# Designing a minibinder against a DUF3168 protein

The target is a DUF3168 domain-containing protein from Budvicia aquatica.

Target sequence: MIELQVKAELEKLTGLEVYPLSRPDDINECIVYIPISDPAVETGFVRTGLVALRLQVDFYCIDYEEARAHDRAVWNAWKNITHGKIGAKSVQYVTRGGKIERRYSDASPSGIFCISRDFIIYHDEDSE

Starting binder: SNRLRIRLLLDDGRILLASVFPNGKVIVFLMYLDEEGVETLYMTADELIEYLREQRKYFIKVSDEEFEEVLRRVREFVAAN

Folding the sequences together gives this model.
């Protein structure tokens, strides 16, 4: 599954622990990834063999500038992928969606910053 | 915490953010606060110490005593893990 390769790549790029779906209790600094959709990419009567995985990536940090650095570093690594890979999985290219920035004041003395970014990962359809 | 964090300001308007992990691996970010883009460097803690010394003259708003304290904290963090 490409999501596991994305998890490992996010860990490599940022050094943060990466979790699916939700942030664990008592973990103030981590990355959370949330698969949103993965439609097949089709043109007319022809299957392209591609899937467009829309992935929400949440960067949780106690330092706002560090959260911004992680978001930028991930995009900087993925923006030039053209017929490349994320981990062991072939990736045709990646686009970046919008972001939402939040601060949660009740989680630590300084609060926790979250930058939530969408990435669309175009990858080859898995064979059965 | 599971890592040592270092923040330094450069005279060209960039900020350096370094994370030193218990296994001695280091990730360094260099970025402008008001622009897109980031330079990412991967190194060891020993390489970080040498890198920071080589770049000392470009760091602002940090005394020599404070700078040496940063280097000492890197060494102590790695030695403790």
């Amino acid at each position: 599954m490409i999501e596991l390769q994305v998890k490992a790549e996010l860990e490599k790029l940022t050094g943060l622990e990466v979790y699916p779906l939700s942030r664990p209790d008592d973990i103030n600094e981590c990355i959370v990834y949330i698969p949103i959709s993965d439609p097949a990419v089709e043109t007319g009567f022809v299957r392209t063999g591609l899937v467009a995985l829309r992935l929400q990536v949440d960067f949780y940090c106690i330092d706002y500038e560090e959260a911004r650095a992680h978001d930028r570093a991930v995009w900087n690594a993925w923006k030039n992928i053209t017929h490349g890979k994320i981990g062991a999985k072939s990736v045709q290219y990646v686009t970046r969606g919008g972001k939402i920035e939040r601060r949660y004041s009740d989680a630590s003395p300084s609060g926790i910053f979250c930058i939530s970014r969408d990435f669309i990962i175009y990858h080859d359809e898995d064979s059965e | 915490s599971n890592r040592l964090r270092i923040r330094l300001l450069l005279d060209d308007g960039r900020i350096l953010l370094a994370s030193v992990f218990p296994n001695g691996k280091v990730i360094v970010f260099l970025m402008y606060l008001d622009e897109e883009g980031v330079e990412t460097l991967y190194m060891t803690a020993d390489e970080l110490i040498e890198y920071l010394r080589e770049q000392r003259k470009y760091f602002i708003k940090v005394s020599d005593e404070e700078f040496e304290e940063v280097l000492r904290r890197v060494r102590e963090f790695v030695a403790a893990n």

Every structure and binding outcome described here is a computational prediction, not a measurement.

## 1. F29->Y

The binder's F29, on strand 3, rests against the target's helical A69, H70 and A73. With tyrosine, predicted affinity is much higher, and this mutant becomes the current lead. The ring keeps its packing and adds a hydrogen bond to H70, which probably outweighs a lost salt bridge between binder R7 and target D63.

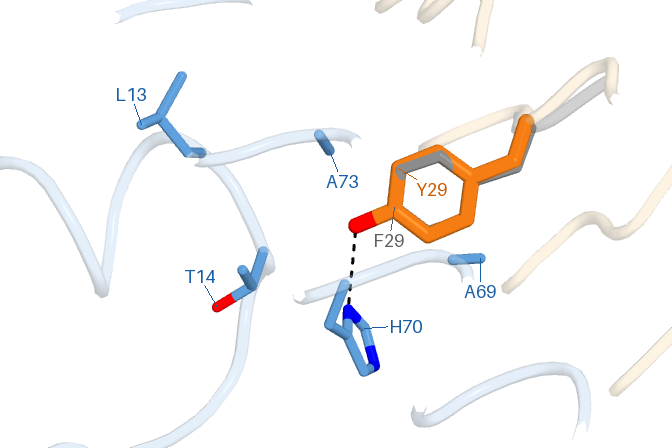
F29->Y beside target A69, H70 and A73, with the old side chain gray, the new one orange and target residues blue. In every panel, a dashed line is a polar contact in that particular model; a bond that most other predictions lack is treated as absent in the text.

## 2. L33->E

Binder loop residue L33 touches target E65, while its backbone hydrogen-bonds to target R68 and R72. The mutant scores below the current lead. The glutamate sits near E65, where like charges probably repel, and only its backbone bond to R68 remains.

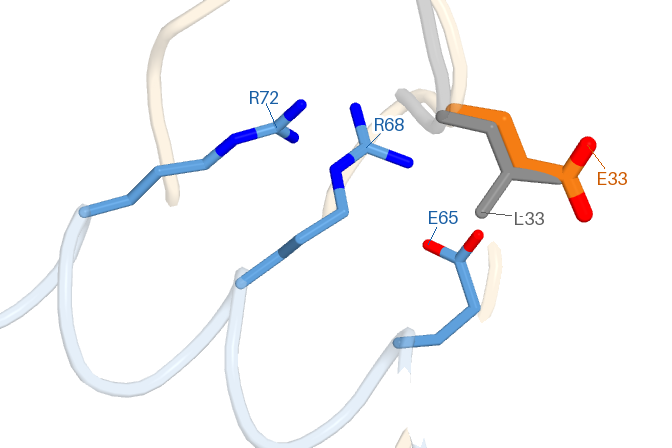
L33->E near target E65, R68 and R72.

## 3. G37->D

In the same binder loop, G37 makes a backbone hydrogen bond to target R72. Predicted affinity decreases with aspartate. D37 forms a salt bridge with target K79, but the R72 bond and several contacts with target E65 disappear, suggesting that the new pairing shifts the fit.

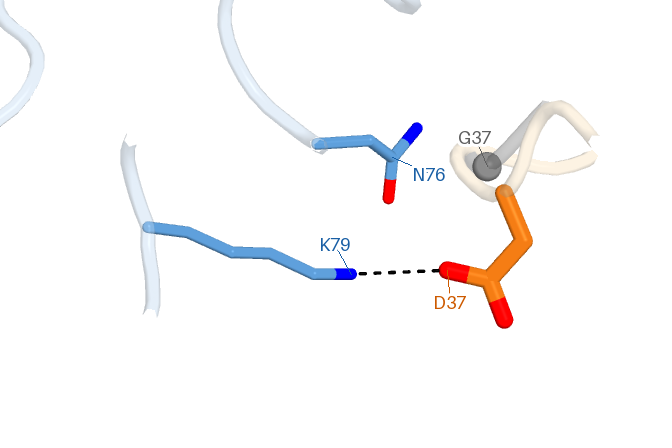
G37->D with target N76 and K79.

## 4. R3->K

Near the binder's N-terminus, R3 forms salt bridges with target E29 and E66. Lysine ranks higher and is carried forward. It pairs only with E66, and binder S19 loses a hydrogen bond to that glutamate, so the contacts do not explain the gain.

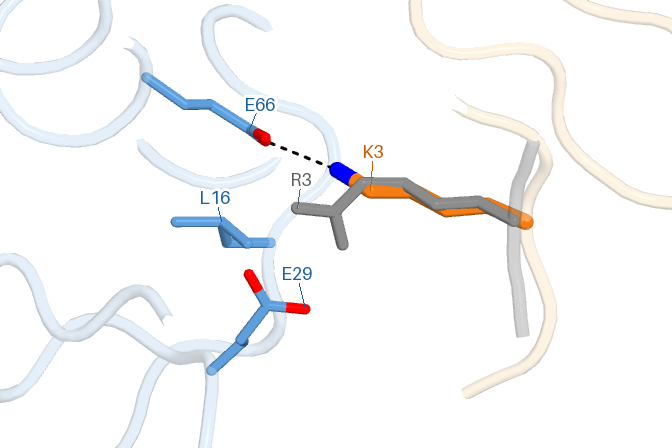
R3->K near target L16, E29 and E66.

## 5. L17->T

The binder's L17, on strand 2, lies against target E65. Predicted affinity falls sharply, and the mutant cannot be placed on the target with confidence. There are no reliable contacts to interpret, though a small polar side chain may fill this space poorly.

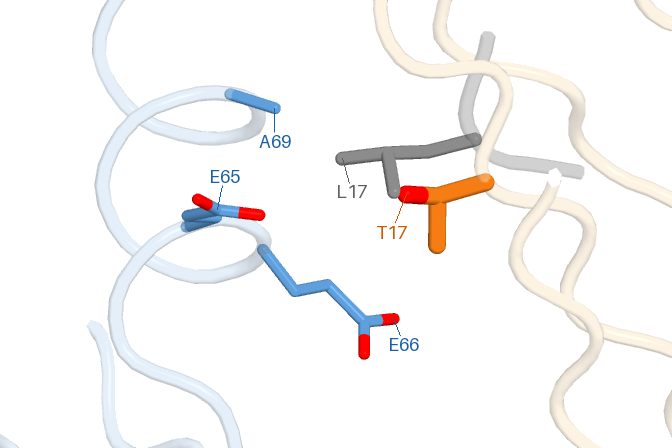
L17->T with target E65, E66 and A69.

## 6. L17->Y

This swap puts an aromatic ring where binder L17 meets target E65. The mutant ranks far lower than the current lead. Y17 touches and hydrogen-bonds to E65, but binder G37 and Y42 lose their bonds to target R72 and L13. With threonine also disfavored, the site seems to suit leucine's size and shape.

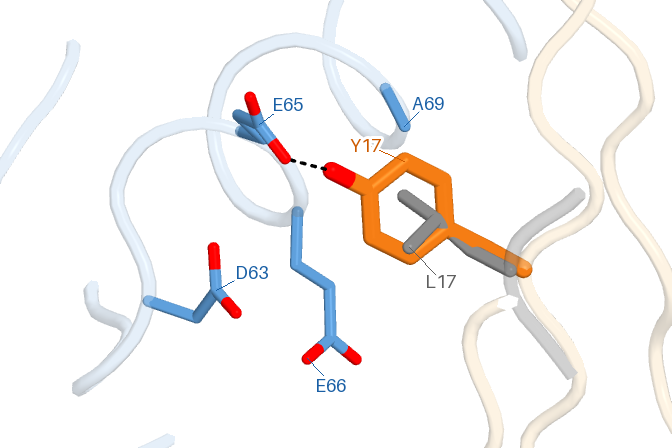
L17->Y with target D63, E65, E66 and A69.

## 7. M31->D

On binder strand 3, M31 spans target E65, A69 and R72. With aspartate, predicted affinity is much lower. D31 gains a salt bridge to R72 but gives up methionine's packing, and binder L17 and L33 also lose touch with E65. A short, charged group probably cannot replace the long nonpolar chain.

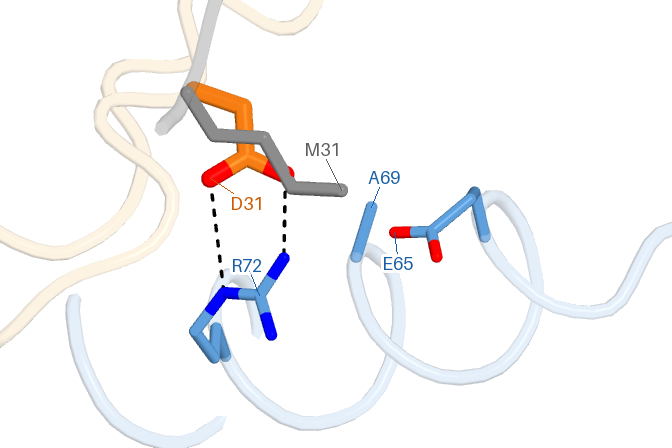
M31->D beside target E65, A69 and R72.

## 8. R7->K + E36->D

Binder R7, on strand 1, pairs with target D63 and E65, and binder loop residue E36 pairs with target R96. Predicted affinity increases, making this double mutant the current lead. Both shorter side chains keep their charges and salt bridges. The contacts reveal no cause, and neither swap can be credited alone.

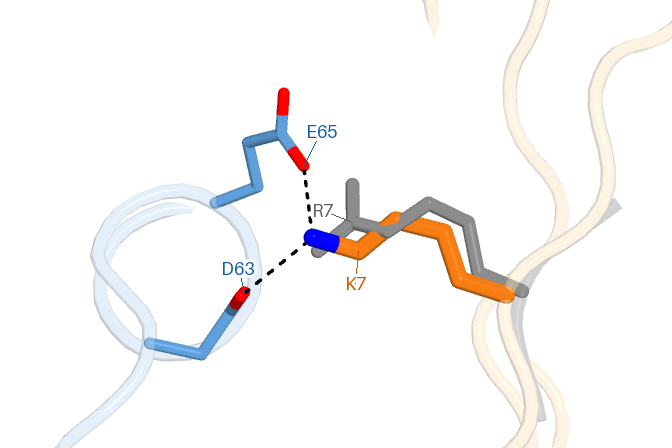
R7->K with target D63 and E65.

## 9. I27->L

The binder's I27, on strand 3, sits against target T14. Predicted affinity is essentially unchanged, so the current lead keeps isoleucine. Leucine makes the same contact, suggesting that branching matters little here.

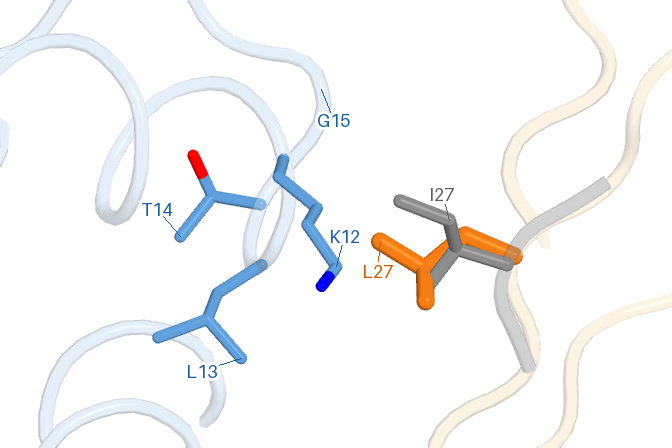
I27->L near target K12, L13, T14 and G15.

## 10. Y29->F

Binder Y29 covers target A69, H70 and A73 and hydrogen-bonds to H70. Removing its hydroxyl gives a mutant that scores below the current lead. The packing survives while the bond is lost, which supports the inference that the hydroxyl itself contributes.

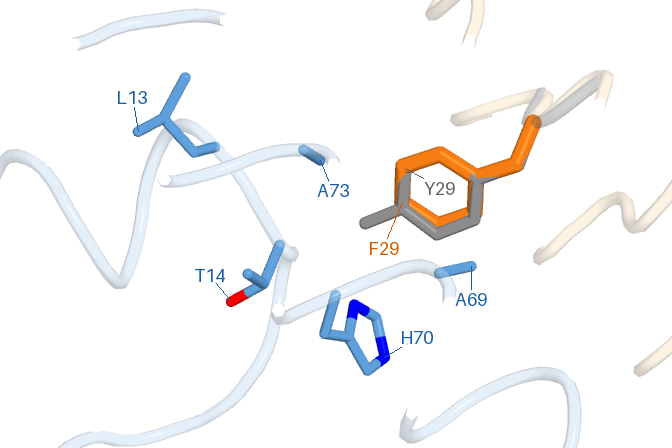
Y29->F beside target A69, H70 and A73.

## 11. F21->H + T40->D

Binder F21, on strand 2, lies over target G15, while T40, on strand 4, only grazes target A73. Together the swaps lower predicted affinity. H21 still meets G15, and D40 brushes A73 and target N76. A more polar ring or an unpaired charge could be responsible, but their effects cannot be separated.

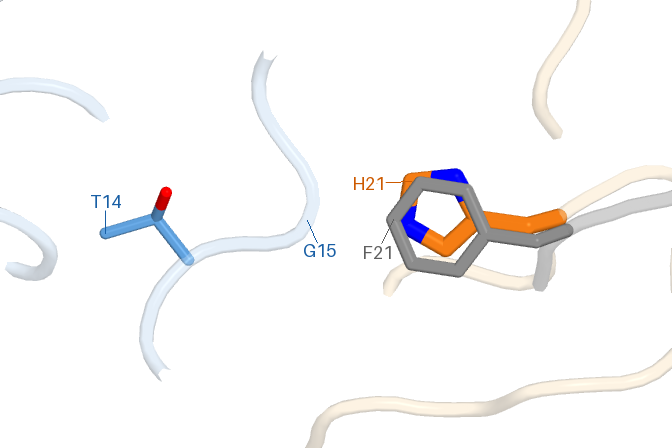
F21->H with target T14 and G15.

## 12. S19->L

On binder strand 2, S19 makes only marginal contact with target E66. The leucine mutant ranks higher and becomes the current lead. L19 packs against E66, probably covering the nonpolar stem of that glutamate. Binder K3 also regains its salt bridge to target E29, and binder K7 settles against target E65 as binder L17 loses that contact.

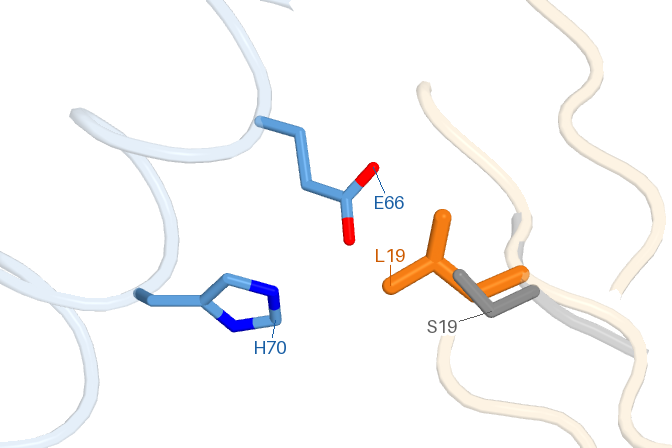
S19->L near target E66 and H70.

## 13. M31->S + D36->N

Binder M31 lies across target E65, A69 and R72, and binder D36 pairs with target R96. Predicted affinity decreases steeply. Both new residues hardly reach R72, the R96 salt bridge is gone, and binder L33 and G37 lose their backbone bonds to R72. The result agrees with a need for methionine's packing, although the lost charge may also matter.

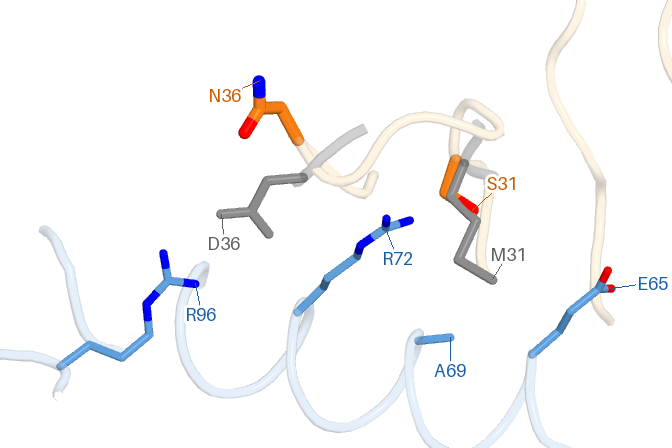
M31->S + D36->N with target E65, A69, R72 and R96.

## 14. L19->H

The binder's L19 rests on target E66. With histidine, the mutant scores far below the current lead. H19 keeps that contact and adds a hydrogen bond to E66, while binder R5 and K7 lose packing against target D63 and E65. The rigid, polar ring may fit less well than leucine and displace its neighbors.

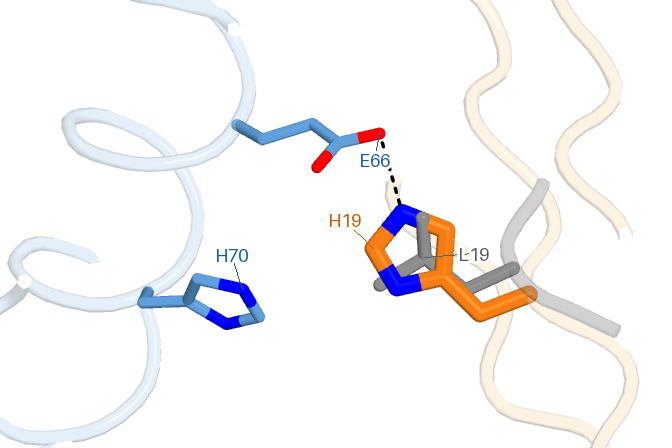
L19->H near target E66 and H70.

## 15. L33->N

Binder L33 touches target E65 and bonds through its backbone to target R68 and R72. The mutant ranks about level with the current lead, which keeps leucine. N33 retains both backbone bonds and trades the E65 packing for a side-chain hydrogen bond to R68. Since a neutral polar residue is tolerated, the earlier glutamate was probably penalized for its charge.

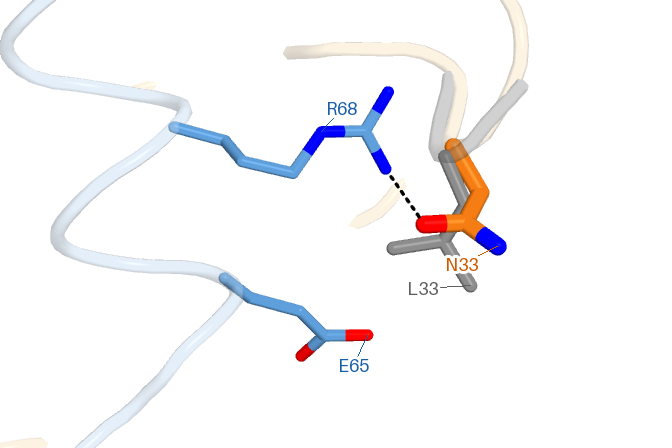
L33->N with target E65 and R68.

## 16. L17->W + L19->H

In the current lead, binder L17 and L19 both contact target E66. Predicted affinity is far lower for the double mutant. W17 touches target E65 and E66, and H19 hydrogen-bonds to E66, but binder K3 and K7 lose salt bridges to target E29 and D63. Crowding is plausible, yet L19->H alone causes a large drop, so tryptophan's share is unknown.

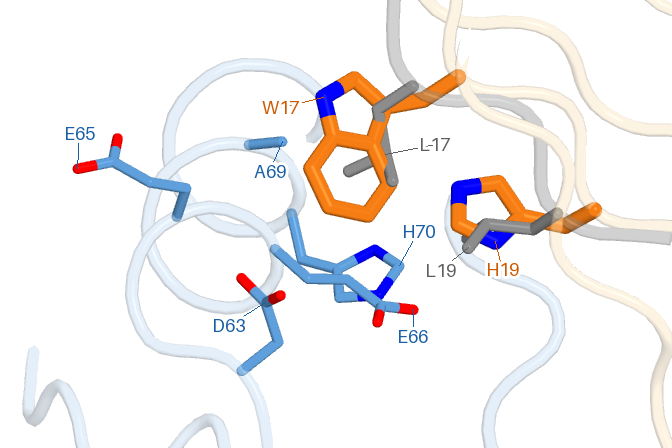
L17->W + L19->H with target D63, E65, E66, A69 and H70.

## What the target favors

The best design comes from mutant 12 and carries R3->K + R7->K + S19->L + F29->Y + E36->D. Its predicted affinity is far higher than the starting binder's, and its interface is modelled with confidence.

Final binder: SNKLRIKLLLDDGRILLALVFPNGKVIVYLMYLDEDGVETLYMTADELIEYLREQRKYFIKVSDEEFEEVLRRVREFVAAN

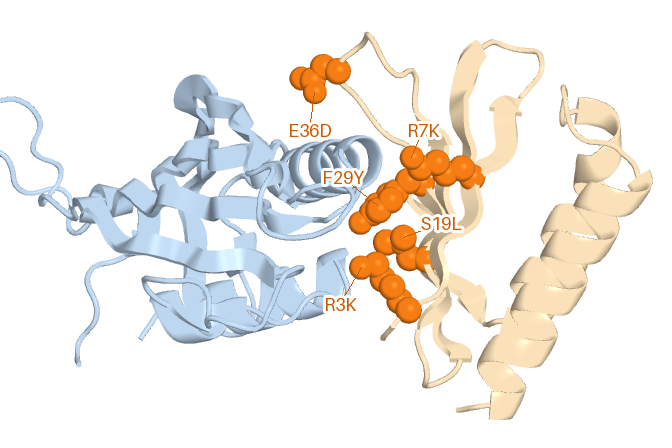
The final complex, with the target pale blue, the binder pale orange and side chains that differ from the start as orange spheres.

The predictions favor a binder sheet laid across the target helix running through E65 to A73. Binder position 29 suits tyrosine, whose hydroxyl reaches target H70. Binder positions 17, 19 and 31 favor flexible nonpolar side chains: leucine, leucine and methionine. At binder position 27, isoleucine or leucine serves against target T14.

Around this core, positive residues at binder positions 3, 5 and 7 meet the target's acidic E29, D63, E65 and E66. The binder's loop holds target R68 and R72 through backbone bonds, with glycine preferred at 37 and an aspartate at 36 facing target R96.

The predictions argue against acids at binder positions 31, 33 and 37, a small polar residue at 17, and rings at 17 or 19. A new salt bridge or hydrogen bond tends not to pay when it costs existing contacts.